# Editing a minibinder against a Rhodobacterales ester cyclase

An arginine stood out at the binding site on this target, an ester cyclase from Rhodobacterales. Its long, positively charged side chain sat on a stretch of beta strands otherwise rich in leucine, valine, alanine and aromatic residues.

Target sequence: MTETTEPLYRGYIDCLNTRDWARLGAFIDRDVDYNGTRIGLEGYRAMLERDVAAIPDLRFVIALLVCDARKVAARLVFDVTPTGLLFDLPVNGRRVRFTENVFYEVEAGKIRRVWSLIDTDAIAAQL

Starting binder, 64 residues: SEEEERDRALFREVLQFLEWVAERNDGRPFRLILDGVSLQINPGESLEEQAQEFVRMLREARHQ

The predicted pose of the binder on its target:
Amino acid sequence: MTETTEPLYRGYIDCLNTRDWARLGAFIDRDVDYNGTRIGLEGYRAMLERDVAAIPDLRFVIALLVCDARKVAARLVFDVTPTGLLFDLPVNGRRVRFTENVFYEVEAGKIRRVWSLIDTDAIAAQL
Amino acid sequence: SEEEERDRALFREVLQFLEWVAERNDGRPFRLILDGVSLQINPGESLEEQAQEFVRMLREARHQ
């Protein structure tokens, strides 16, 4: 049987890459937890909007994917040019390549919990 | 060779990712997927060997 979390996740990534914030609630639960904090859908959207503001050419590329009935894990690759500070690092228009490992729990067809680890040491090493 | 260097880099990325996932998935089995290739990962077995197998499977799929 095809895992339903895979098309869900690929749809979610398309939603992010097209900046379709009106659709975000189709993928992200209203009460979503992010890194142990219940930031909710509004907080999640605000976080993504800040990310795009800092990285105008932000594009999420799936390099590795794990899908289970209720779980997704992904390694995401970024090759982008942030205009100023990124994760408190003074990138200031330099092109940087870095990764994010992210784990998701899916409940009732929506992402309910997210744990994210961004390789900020890789960014710092390119400055 | 470029292909060998690419495979070594991919192996390191896959292994690091599998270790990270296994820690968060309470040691439960999971399925790794890339480019139409998939492998069930059993964290109770060597993740290094399973990452090597996955890279080998990807290489074979790309050369067919």

All structures and binding outcomes here were computed predictions, not measurements.

The binder met the target mainly through its first helix and first strand. Each candidate made one edit to the working design, meaning the best design up to that point, and was compared with it.

## Candidate 1: E19R

With E19R, the binder's predicted hold on the target was essentially unchanged. Position 19 lay in the first helix, and neither the negative glutamate nor the positive arginine kept up any contact with the target. The edit was not kept.

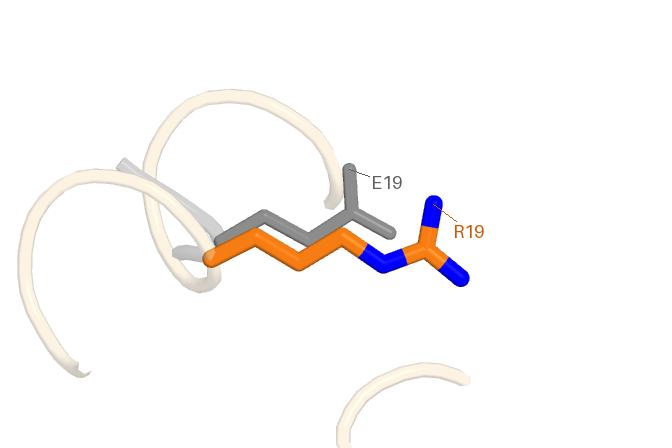
E19R, with the old side chain in gray and the new in orange; target residues, blue in close-ups, were too distant to be drawn. The close-ups each come from a single predicted structure, whose polar contacts are dashed; only those that persist from model to model count as bonds in the text.

## Candidate 2: F17G

F17G sent predicted binding sharply downward. From the first helix, the phenylalanine had rested against target L64, V66, A73, A74, R75 and N101, whereas the glycine variant could not be placed reliably. Removing the ring probably emptied a largely hydrophobic patch, and glycine may also have destabilized the helix. F17 stayed.

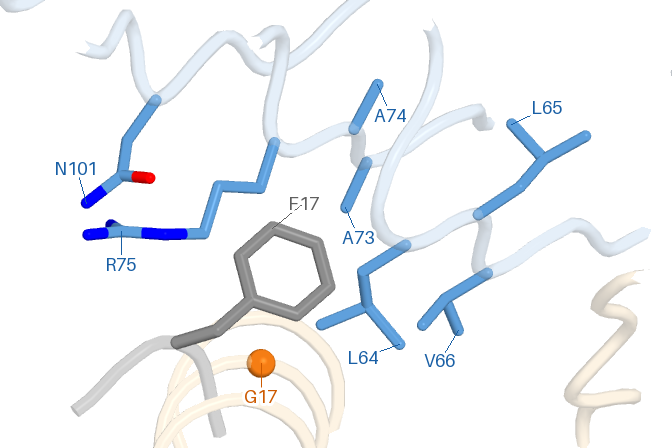
F17G among target L64, V66, A73, A74, R75 and N101.

## Candidate 3: I33Q

Here I33Q kept predicted binding about steady. Both isoleucine and glutamine, in the binder's first strand, made a backbone-to-backbone hydrogen bond with target L65, a link that many side chains can accommodate. Glutamine also leaned on L65 and hydrogen-bonded to target E6, while binder E13 gained packing against target R75. The added contacts brought no clear advantage, and I33 remained.

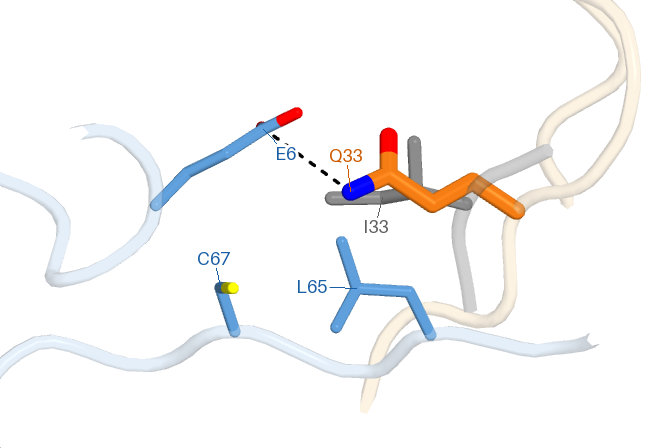
I33Q with target E6, L65 and C67.

## Candidate 4: E13Q

E13Q left the modelled hold much as it was in the working design. The glutamate, in the first helix, had formed a salt bridge with target R75, while the similarly sized but neutral glutamine only grazed target L64 and R75. Losing the charge pair had little apparent cost in this sequence, and the edit was set aside.

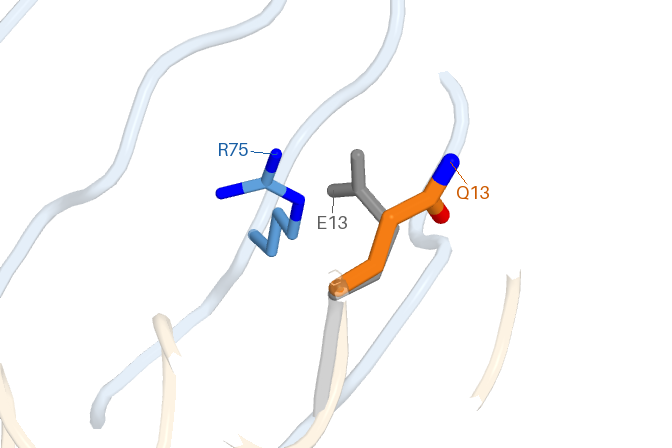
E13Q beside target R75.

## Candidate 5: R24A

When R24A was introduced, the predicted complex was weaker. The arginine, late in the first helix, had lain against target F103, and the alanine variant had no dependable bound arrangement. Arginine can cover an aromatic ring with its long chain and flat tip, and alanine was presumably too short to do so. R24 was retained.

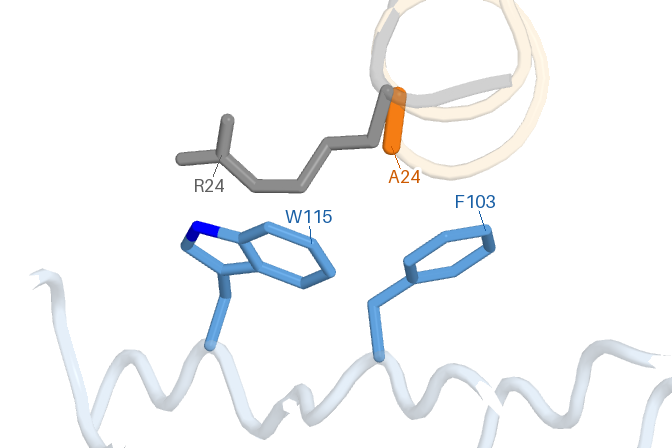
R24A with target F103 and W115.

## Candidate 6: V21F

With V21F, the binder's computed grip loosened. The valine in the first helix had fitted against target A73, but with phenylalanine the binder's placement became uncertain. A likely explanation was that the space between helix and target suited a small hydrophobic group and could not take a ring. The working design kept V21.

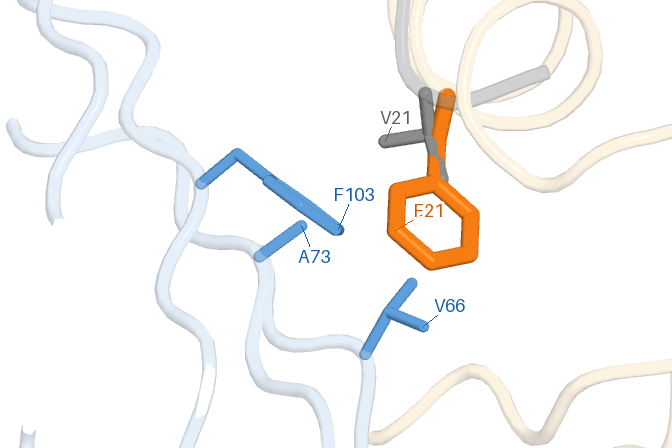
V21F near target V66, A73 and F103.

## Candidate 7: F11Y

F11Y moved predicted binding in no clear direction. The edit added a hydroxyl to a ring in the first helix, and neither version of that ring made lasting contact with the target. It was not carried forward.

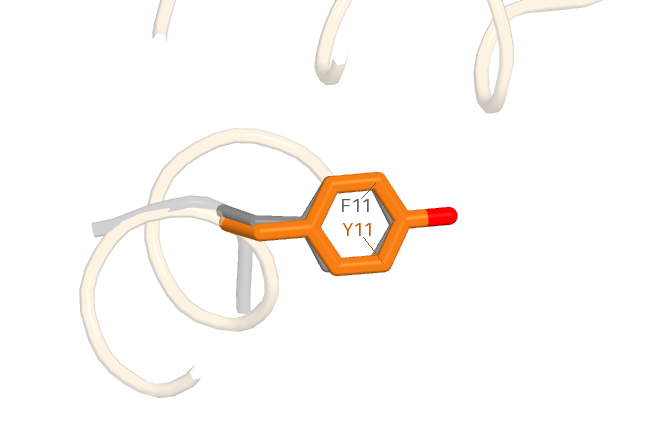
F11Y, with no target residue near enough to be drawn.

## Candidate 8: Q16E

Here Q16E held computed binding roughly level. The glutamine in the first helix had hydrogen-bonded to target R75. Glutamate might have been expected to turn that bond into a salt bridge, but it formed no stable target contact, so an opposite charge nearby did not guarantee a pairing. Q16 stayed.

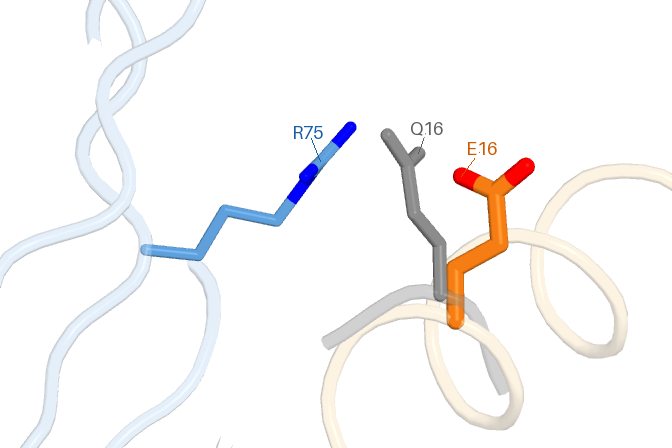
Q16E beside target R75.

## Candidate 9: E23P

E23P left the predicted hold tighter than in the working design. Neither glutamate nor proline, near the end of the first helix, had a persistent target contact, so the contacts did not explain the gain. Proline restricts the backbone and often interrupts helices, and it may have reshaped the turn into the following loop. E23P joined the working design.

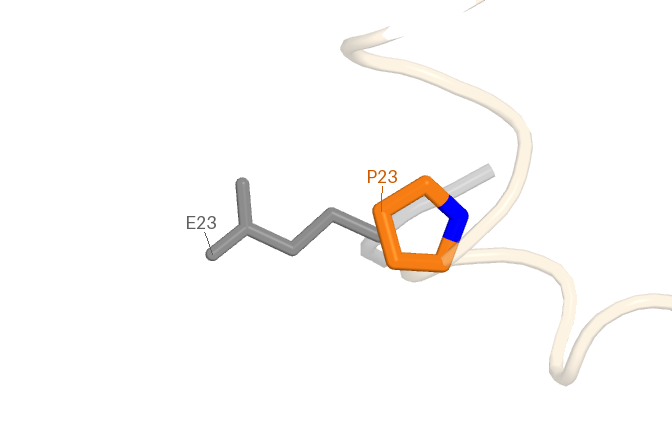
E23P, with no target residue within drawing distance.

## Candidate 10: E13Q alongside P23

When E13Q was introduced into the design carrying P23, the modelled complex was weaker. The salt bridge to target R75 was lost again, and glutamine merely brushed target L64. Since the same edit had earlier made little difference, the value of this charge pair seemed to depend on the rest of the binder. E13 was retained.

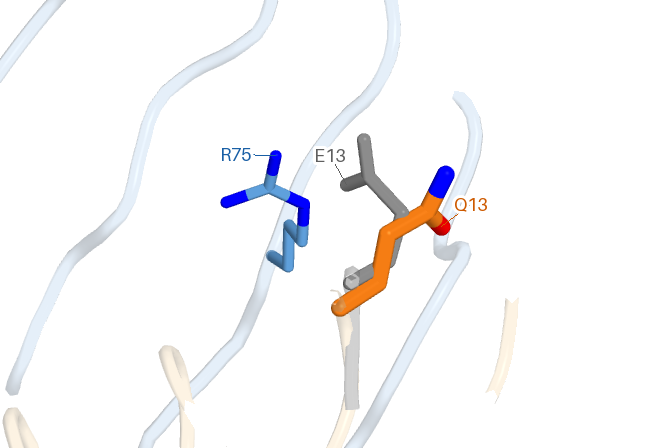
E13Q shown with target R75.

## Candidate 11: E19R alongside P23

With E19R, the predicted hold on the target now tightened. As before, neither side chain at this helix position engaged the target steadily, leaving no direct contact to account for the result. The only sequence difference from the earlier attempt was P23, which suggested that the two nearby positions influenced each other. The working design now carried E19R and E23P.

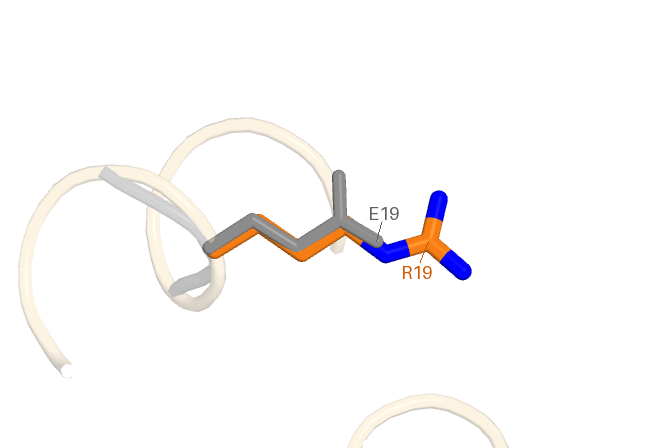
E19R, with no target residue close enough to appear.

## Candidate 12: E13A

E13A pushed predicted binding downward. In place of glutamate's salt bridge with target R75, the short alanine offered only glancing contact with target L64 and R75. Two neutral replacements of different sizes had now fared worse in designs containing P23, suggesting that the negative charge mattered in that setting. The edit was dropped.

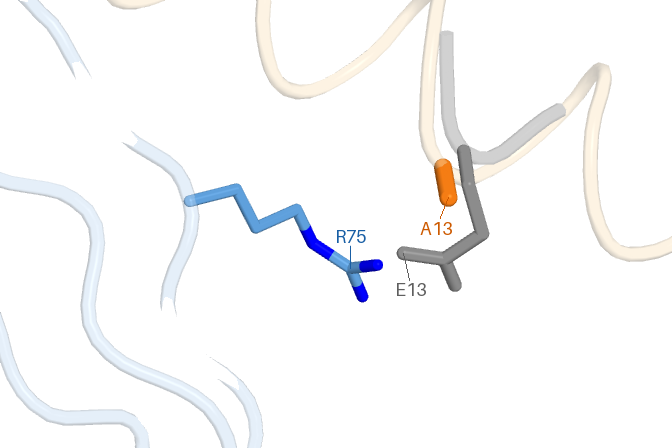
E13A beside target R75.

## Candidate 13: F17Y

Here F17Y lowered predicted binding greatly. Phenylalanine had nestled among target L64, V66, A73, A74 and R75, and the tyrosine variant yielded no trustworthy placement. Tyrosine adds only a hydroxyl, but a buried hydroxyl needs both room and a hydrogen-bond partner. Together with the glycine result, this pointed to a snug, nonpolar seat, and F17 stayed.

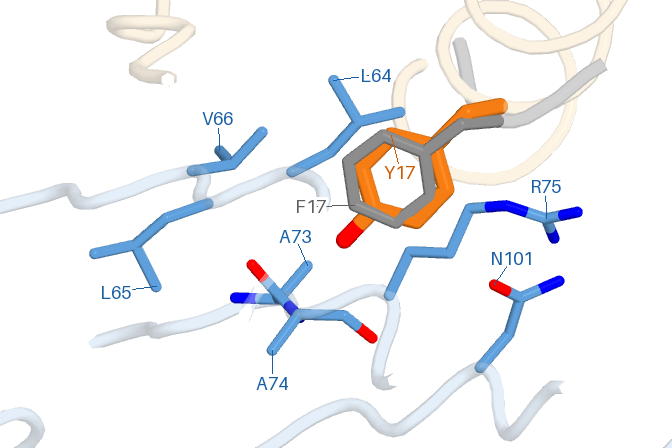
F17Y among target L64, V66, A73, A74, R75 and N101.

## Candidate 14: L34K

L34K left the computed hold far tighter than in the working design. The leucine, in the first strand, had scarcely reached target A63 and L64. Lysine lay against L64 and hydrogen-bonded to the backbone of A63. Its hydrocarbon stem probably suited the leucine surface, while its amino group supplied a hydrogen-bond donor that the old side chain lacked. L34K was carried forward.

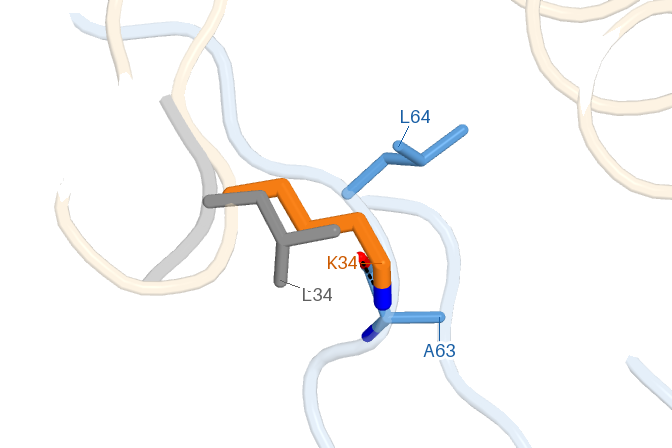
L34K with target A63 and L64.

## Candidate 15: N25Y

When N25Y was introduced, the predicted complex was scarcely different. The asparagine at the end of the first helix had skimmed target D68, K71 and F103. Tyrosine pressed against target V66, D68 and K71 and hydrogen-bonded to D68. However, binder F17 lost its packing with target N101, and binder D26 lost its salt bridge with target K71. Gains and losses may have cancelled, and N25 remained.

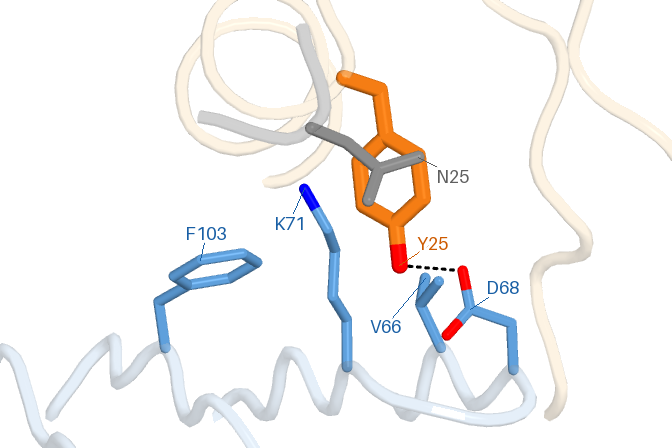
N25Y with target V66, D68, K71 and F103.

## Candidate 16: W20Y

With W20Y, the modelled grip was about the same. The tryptophan in the first helix had covered target N101, V102, F103 and L117. Tyrosine gave up L117, kept the others and hydrogen-bonded to the backbone of N101 and F103. Target N101 also gained a hydrogen bond with binder Q16 and lost its packing with binder F17. Either aromatic side chain appeared to serve, and the working design kept W20.

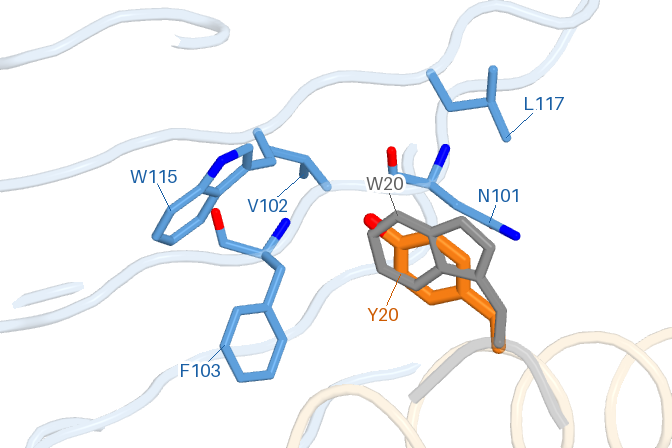
W20Y with target N101, V102, F103, W115 and L117.

## The design with E19R, E23P and L34K

Candidate 14, which combined these three edits, was the best overall. Its predicted binding ranked far above that of the starting design, and its interface was modelled with confidence.

Final sequence: SEEEERDRALFREVLQFLRWVAPRNDGRPFRLIKDGVSLQINPGESLEEQAQEFVRMLREARHQ

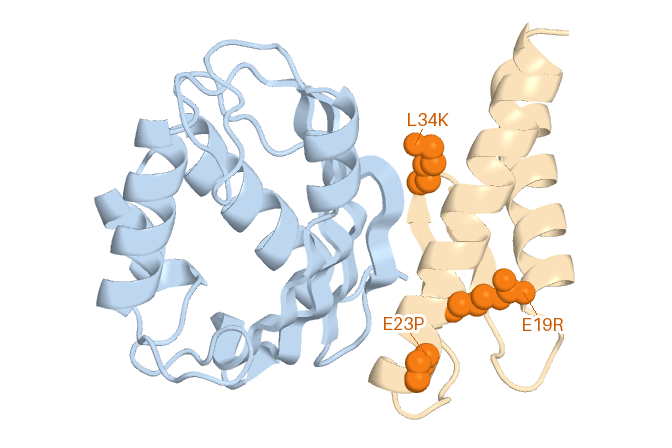
The whole final complex, with the target in pale blue, the binder in pale orange and the side chains changed by E19R, E23P and L34K as orange spheres.

## What this target wants from a binder

The predictions favored a helix that laid closely fitting hydrophobic side chains across the target's strands. That meant phenylalanine at binder position 17, over the patch around target L64, V66 and A73, and a small valine at 21 against A73. Target F103 was well served by tryptophan or tyrosine at binder position 20 and a long arginine at 24.

Along the binder's strand, they favored lysine at 34, reaching target L64 and the backbone of A63. Position 33 paired with the backbone of target L65 as either isoleucine or glutamine. In the final model, binder V14 and L32 also met target L64, binder F30 met target V66, and binder D26 and R28 formed salt bridges with target K71 and D68, respectively, although none of these binder positions was varied.

Away from direct contact, the predictions preferred proline at binder position 23 and, once it was present, arginine at 19. In designs with that proline, they also favored keeping glutamate at 13 opposite target R75. They argued against shortening binder R24 to alanine or enlarging V21 to phenylalanine, and most strongly against removing the ring of F17 or adding a hydroxyl to it.